# A nanobody against a Hymenobacter GOLD domain-containing protein

The binder, a nanobody, covers a surface of strands and adjoining loops on a GOLD domain-containing protein from Hymenobacter. This surface offers an exposed stretch of backbone, hydrophobic patches, a charged arginine and a loop of small residues. All structures and outcomes described here are computed predictions, plausible but untested by experiment.

Target sequence: MNILLFAAFALGLTSCLSTSPDTCQSTALTPVLSATGPKTIAVNQPATFTLSYEIQNGCGTFAGLQEQANTDTRLVGVNIKYDGCNCPQTVTPAQTTYTFQPTTAGTYYVRFVGSTGYLIDTLVAK

Starting binder sequence: DVQLVESGGGLVQAGGSLRLSCAASGFTPSFFREYWGRQAPGKGREWVSDINLVDGEIYYASSVKGRFTISRDNAKNTLYLQMNNLKPEDTALYYCVKIRRRGPLLHLVWGQGTQVTVSS

Co-folded model of the target and the binder:
């Protein structure tokens, strides 16, 4: 039971997501393939969702989450940075976590950007 | 390269209406999802409404539902947001985002936005 993959890994403020096309670097969203988490949570407690996705080649690394929100909805995407001109053509499954903390009671809709639409998890904060 | 240009913002009194446009220019790839977001002063970016171009499903934030209508003119490749019964809290920079597939990956194209200011 090695839980060395901290939630802090998911909190990484990637200091530089911008790239130049002429340096063999790019950043893109990868579709979320599954997203699991709580159905209910206490107000002011963090709700954590586990997101599964794929890294498309050996040059890719997790580059943070893209989030937009409104009162009852969170729109979340997974960024991958590809750095390198000659990349092993290995598709690697990977996971990350998304956490947010509702401060008011109500129903929240967490929409994860998937391949054809959203994966929507409904969370009730009480 | 595709560019997104928003227009139709401005100053309007509460209760008024505006229609925003988001036009794509340049080489235009096939998008499968398009949305409007907004950013009010001192706040983070907020999702407002989106449309899935594959199945036509439309979603609205609860704060705008019944007042705002997202639509699209496929011939002009233009996304619209009709905003009715505007309120001061709708004051924000409104921007469009369009999403396309590139192989197994998703690429977002962002507009720079158009300002909407609602006076009471």
């Amino acid at each position: 039971m090695n839980i060395l993959l901290f939630a802090a890994f998911a909190l990484g403020l990637t200091s530089c997501l911008s790239t130049s096309p002429d340096t063999c670097q790019s950043t893109a969203l990868t579709p979320v393939l599954s997203a699991t988490g709580p159905k209910t949570i206490a107000v002011n407690q963090p709700a954590t969702f586990t997101l599964s996705y794929e890294i498309q080649n050996g040059c890719g690394t997790f580059a943070g989450l893209q989030e937009q929100a409104n009162t009852d909805t969170r729109l979340v995407g997974v960024n991958i940075k590809y750095d390198g001109c000659n990349c092993p053509q290995t598709v690697t499954p990977a996971q990350t976590t998304y956490t947010f903390q509702p401060t008011t009671a109500g129903t929240y809709y967490v929409r994860f950007v998937g391949s054809t639409g959203y994966l929507i998890d409904t969370l009730v904060a009480k | 390269d595709v560019q997104l240009v928003e227009s139709g913002g401005g100053l309007v009194q509460a209760g008024g209406s505006l229609r925003l446009s988001c036009a794509a220019s340049g080489f235009t790839p096939s998008f499968f999802r398009e949305y409007w977001g907004r950013q009010a002063p001192g706040k983070g970016r907020e999702w407002v409404s989106d449309i899935n171009l594959v199945d036509g499903e439309i979603y609205y934030a609860s704060s705008v539902k019944g007042r705002f209508t997202i639509s699209r003119d496929n011939a002009k490749n233009t996304l619209y947001l009709q905003m009715n019964n505007l309120k001061p809290e709708d004051t924000a920079l409104y921007y469009c985002v369009k999403i396309r597939r590139r192989g197994p990956l998703l690429h977002l194209v962002w507009g720079q936005g158009t300002q909407v200011t609602v006076s009471s």

Numbering runs sequentially along each chain and follows no antibody scheme.

Trial 1. The R33L/P104G variant's engagement with the target likely intensifies greatly. In CDR1, Arg33 rests against target Tyr118, while Leu33 also reaches Gly117, suggesting that a compact nonpolar side chain suits this patch. In CDR3, Pro104 lies against target Gln56, which Gly104 only grazes. Binder Phe32 and Trp47 gain contacts with target Thr116 and Leu75, respectively. The swaps' contributions cannot be separated, and both are carried forward.

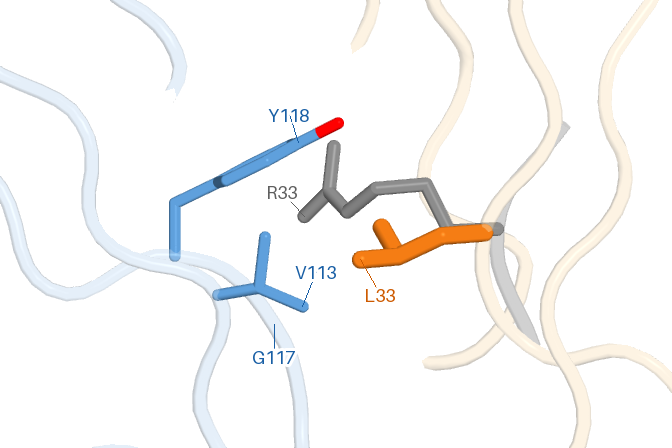
R33L near target Val113, Gly117 and Tyr118, with the old binder laid onto the new pose (old side chain gray, new orange, target blue). Each close-up shows one of several predicted models, with close polar atoms joined by dashes; some don't hold up in repeat predictions, and the text doesn't count them.

Trial 2. Once L33I, D50G and L106R are in the sequence, predicted affinity is far lower than for the best design so far. The variant cannot be placed reliably on the target. Glycine necessarily forfeits the salt bridge from Asp50 in CDR2 to target Arg111, and arginine introduces charge where Leu106 in CDR3 meets hydrophobic target Leu29, Pro31 and Val113. Either could be costly.

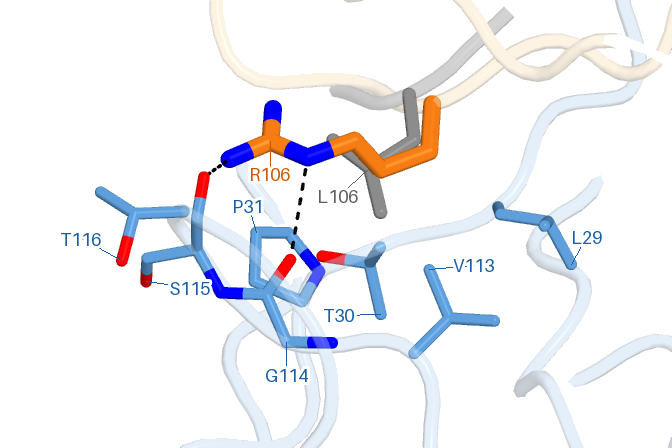
L106R with target Leu29, Pro31 and Val113.

Trial 3. According to the prediction, the F32I/D55S/H107F variant binds much like the best design so far, which is retained. In CDR1, Ile32 only skims target Ser115 and Thr116, where Phe32 fits closely. In CDR3, Phe107 meets target Ala28 more fully than histidine does, perhaps compensating. Binder position 55 makes no lasting contact either way.

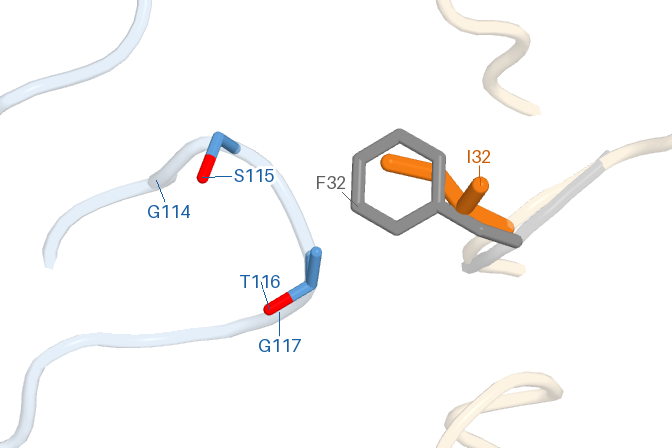
F32I beside target Gly114 through Gly117.

Trial 4. Introducing L33F and Y35F lowers predicted affinity. Phe33 keeps target Tyr118 but loses Gly117. Nearby, Tyr35 touches target Gln68 and Leu75, whereas Phe35, lacking the hydroxyl, keeps only Gln68. Framework Arg45 and Trp47 also lose contacts there, suggesting a looser fit across these strands.

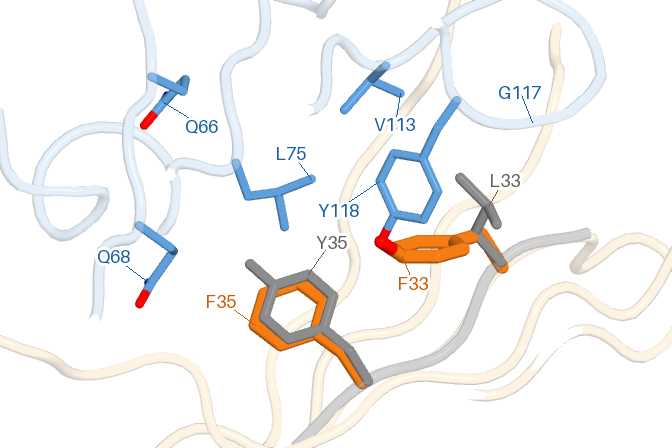
L33F and Y35F with target Gln68, Leu75, Gly117 and Tyr118.

Trial 5. The F32W/L33K/R101K variant's engagement likely fades sharply. Trp32 trades target Ser115 and Thr116 for Val113 and Gly117, while Lys33 keeps only target Tyr118. Lys101 preserves arginine's hydrogen bond to the target Ser115 backbone, but binder Asn52 loses its bond to target Thr116. Bulk at 32 or renewed charge at 33 may unsettle the fit against this loop.

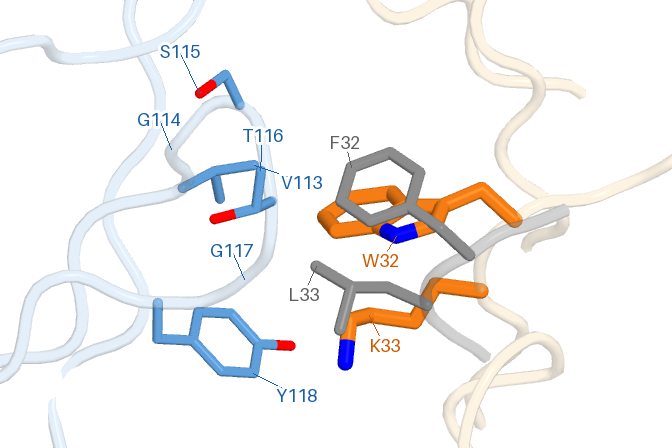
F32W and L33K beside target Val113 through Tyr118.

Trial 6. With G103L, L105H and L108I in CDR3, affinity is expected to be lower. Leu105 sits among target Ala28, Thr30, Gln56 and Tyr82, and the more polar histidine loses Thr30. Leu103 finds no stable partner, while Ile108 still meets target Leu29. Polarity at 105 or lost glycine flexibility at 103 could be responsible.

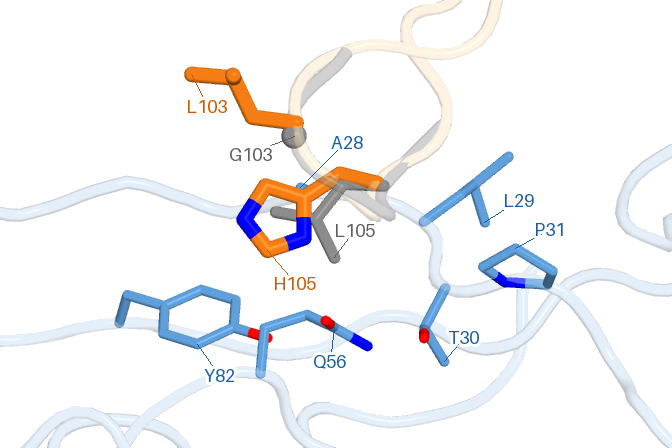
L105H and G103L with target Ala28, Thr30, Gln56 and Tyr82.

Trial 7. According to the prediction, the Y35Q/L106F variant binds worse than the best design so far. Gln35 replaces aromatic packing with hydrogen bonds to target Gln68 and Tyr118. Phe106 keeps leucine's contacts and adds target Gly114 and Ser115. These gains may be outweighed as binder Arg45 and Tyr95 lose contacts with target Gln68, and binder Leu33 with target Gly117.

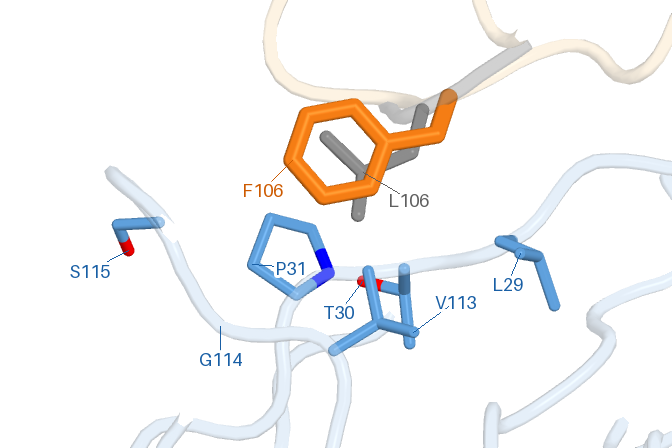
L106F with target Leu29, Pro31 and Val113 through Ser115.

Trial 8. Introducing T28I, F32I and L108I leaves predicted affinity about the same, and none is kept. Binder position 28 stays out of the interface, and Ile108 substitutes for leucine against target Leu29. Ile32 again makes only glancing contact with the loop, possibly offset by binder Val54 settling against target Thr116.

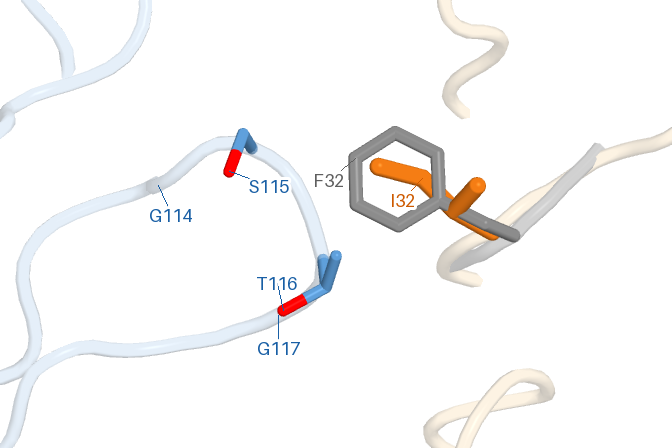
F32I with target Gly114, Ser115 and Thr116.

Trial 9. The L105F/L108N variant's engagement likely remains steady, so it is not adopted. Phe105 keeps target Gln56 and Tyr82 but gives up Ala28 and Thr30. Asn108 still touches target Leu29, and its amide adds a hydrogen bond to target Gln66. Gains and losses appear to balance.

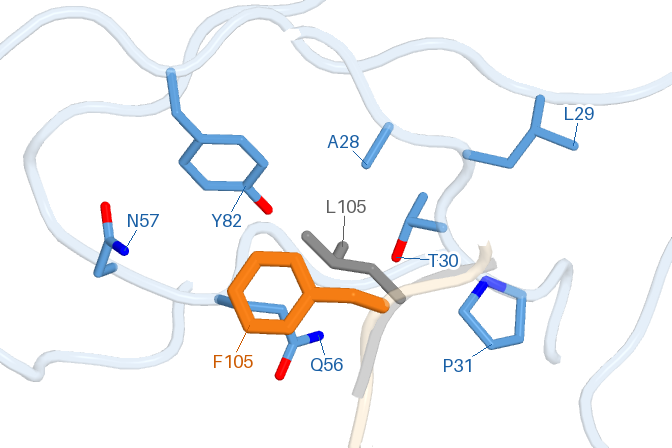
L105F with target Ala28, Thr30, Gln56 and Tyr82.

Trial 10. Once Y59D and L105Q are in the sequence, computed affinity is essentially unchanged, and neither is retained. In CDR2, Asp59 keeps tyrosine's contact with target Arg111 and adds a salt bridge, while Gln105 loses target Thr30. The new charge pair may yield little because both partners must shed water.

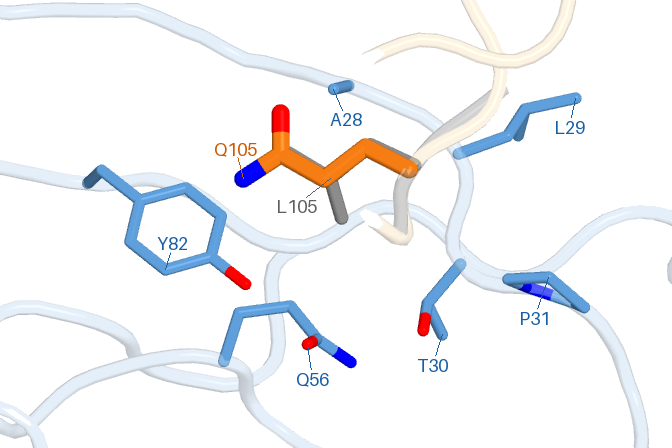
L105Q with target Ala28, Thr30, Gln56 and Tyr82.

Trial 11. The D50E/Y59M/L106Y variant is predicted to bind far worse than the best design so far. Glu50 preserves the salt bridge to target Arg111, which Met59 also still touches. Tyr106 gains a hydrogen bond to the target Gly114 backbone but loses Pro31. The binder shifts, perhaps to accommodate longer side chains, and its Leu33 leaves target Gly117 and Tyr118.

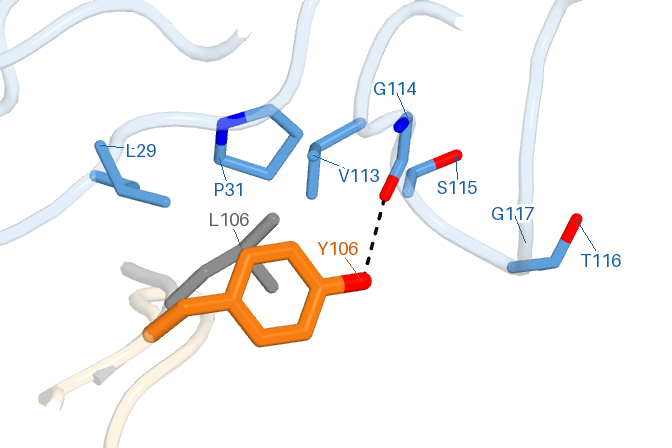
L106Y with target Leu29, Pro31, Val113 and Gly114.

Trial 12. Introducing Y35R keeps modelled affinity roughly level, and tyrosine stays. Arg35 retains target Leu75 and exchanges packing against Gln68 for a hydrogen bond to Tyr118. Its long carbon stem and polar tip apparently offer a workable substitute for tyrosine's ring and hydroxyl.

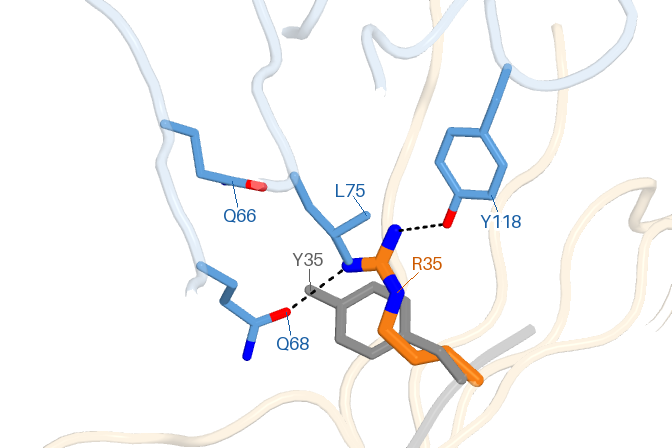
Y35R with target Gln68, Leu75 and Tyr118.

Trial 13. The N52H/L105N variant's engagement likely fades. In CDR2, His52 keeps the hydrogen bond to the target Thr116 backbone and also lies against Gly117, which binder Leu33 no longer touches. Asn105 hydrogen-bonds to target Tyr82 but retains only Ala28 of leucine's packing partners. That lost packing, or crowding by histidine, may explain the decline.

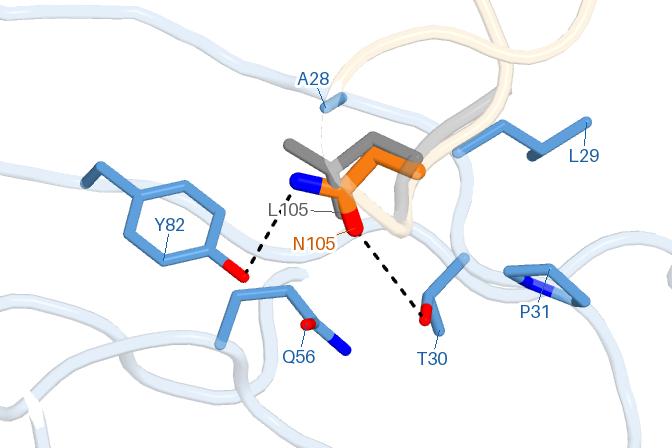
L105N with target Ala28, Gln56 and Tyr82.

Trial 14. With F32D, L33W and H107F in place, expected affinity is lower. Asp32 abandons phenylalanine's contacts with target Ser115 and Thr116, and Phe107 finds no consistent partner. Trp33 loses target Gly117 but reaches Val113 and Thr116 and hydrogen-bonds to Tyr118. Its wider reach may not repay losing the ring at 32.

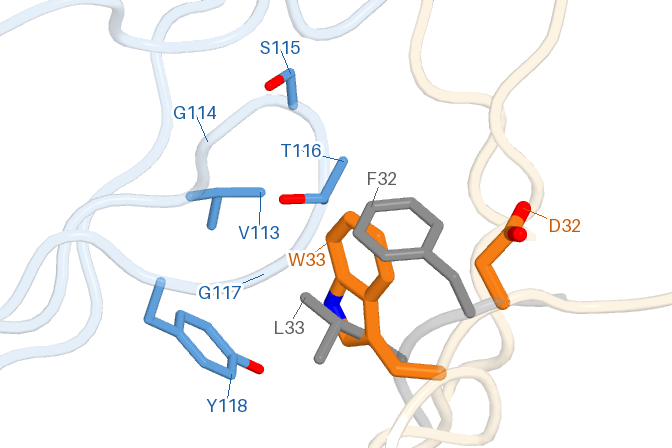
L33W and F32D beside target Val113 through Tyr118.

Trial 15. According to the prediction, the V54I/D55N/L105F variant binds better than the best design so far. In CDR2, the larger Ile54 rests on target Thr116, which valine only brushes, while Asn55 stays uninvolved. Phe105 again holds target Gln56 and Tyr82, and binder Gly104 gains a backbone hydrogen bond to target Thr30. Since L105F also appears in the neutral trial 9, Ile54 is a plausible but unproven contributor. All three swaps are carried forward.

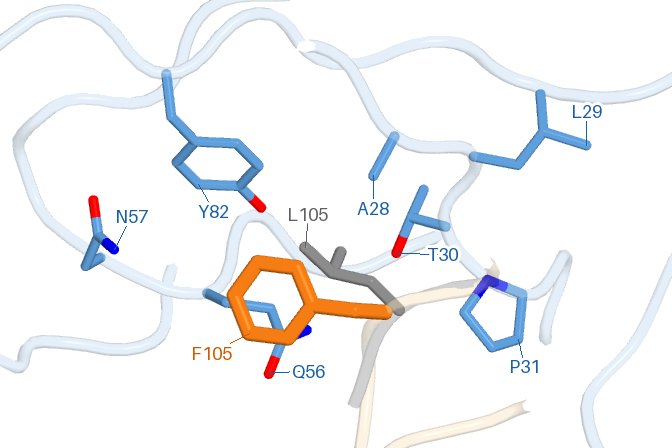
L105F with target Thr30, Gln56 and Tyr82.

Trial 16. Introducing I54N and L106K greatly lowers predicted affinity. No dependable bound arrangement emerges, so the new contacts are unknown. Asparagine may weaken Ile54's packing against target Thr116, and lysine, like arginine earlier, probably suits the nonpolar target Leu29 and Pro31 poorly.

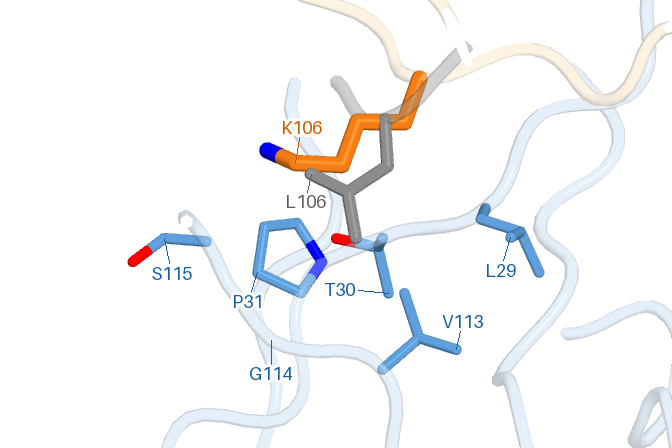
L106K with target Leu29, Pro31 and Val113.

Trial 17. The F32Y variant's engagement likely intensifies. Tyr32 keeps phenylalanine's contact with target Thr116, adds Ser115 and hydrogen-bonds to the Gly114 backbone. Only a hydroxyl is added, so its anchoring of the ring probably explains the gain, despite losses elsewhere such as binder Asp50's hydrogen bond to target Tyr118. The swap is kept.

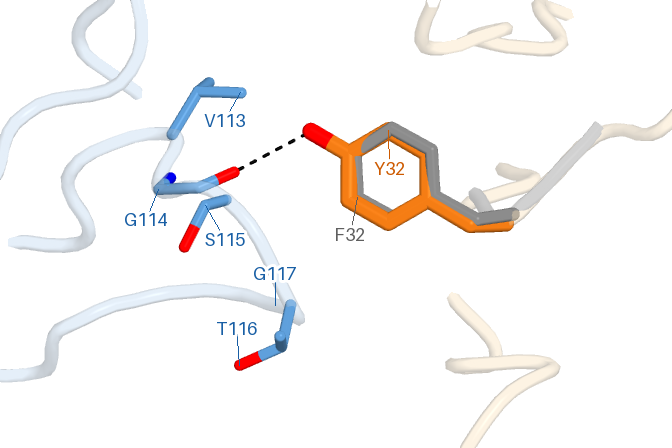
F32Y with target Gly114, Ser115 and Thr116.

Trial 18. Once L106W and H107V are in the sequence, predicted affinity is far lower. Trp106 keeps the backbone hydrogen bond with target Leu29 but trades Thr30 for Ser115, and Val107 loses histidine's faint contacts. Binder Arg101 and Leu33 lose packing against target Ser115 and Gly117, respectively, suggesting that the large indole disturbs its neighbours.

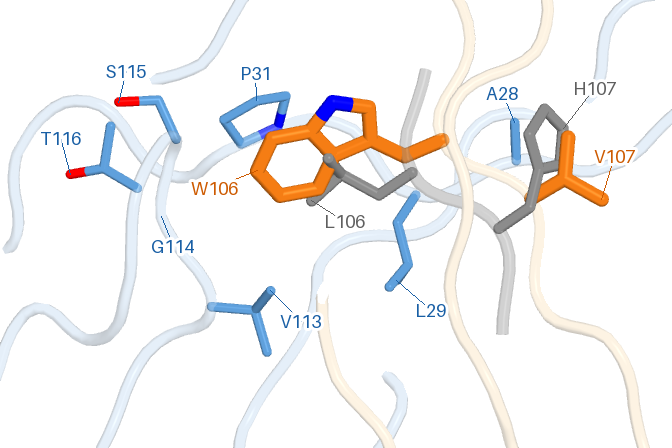
L106W and H107V with target Ala28, Leu29, Pro31 and Ser115.

The best design overall comes from trial 17. It carries F32Y, R33L, V54I, D55N, P104G and L105F, and is predicted to bind far better than the starting design.

Final binder sequence: DVQLVESGGGLVQAGGSLRLSCAASGFTPSFYLEYWGRQAPGKGREWVSDINLINGEIYYASSVKGRFTISRDNAKNTLYLQMNNLKPEDTALYYCVKIRRRGGFLHLVWGQGTQVTVSS

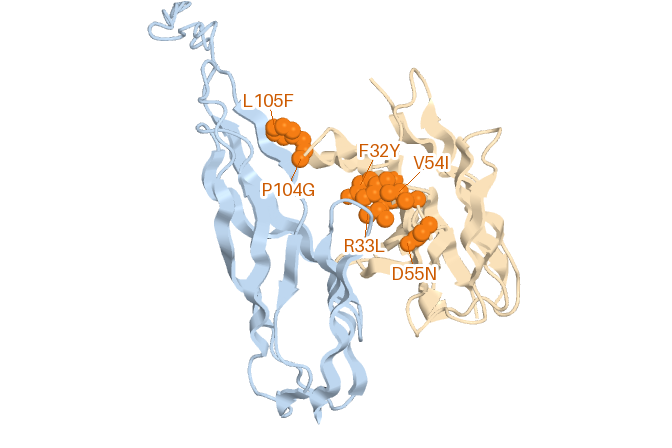
The whole final complex, with the target pale blue, the binder pale orange and side chains that differ from the start as orange spheres.

The predictions favor a binder that fits closely around target Gly114 through Tyr118, using tyrosine at 32, leucine at 33 and probably isoleucine at 54. Binder Asn52 and Arg101 hydrogen-bond to this loop's backbone, and Asp50 pairs with target Arg111. Binder Tyr35 and the framework cover the strand around target Gln68, with arginine tolerated at 35. Of the retained swaps, only F32Y is tested alone.

In CDR3, the predictions favor leucine at 106, pairing backbones with target Leu29, and phenylalanine or leucine at 105 against target Gln56 and Tyr82, although glutamine appears tolerable there. They discourage positive charge or aromatic bulk at 33 and 106: every trial introducing either fares worse, though always alongside other swaps. On this surface, side chains that preserve their neighbours' contacts seem to serve better than those that merely add their own.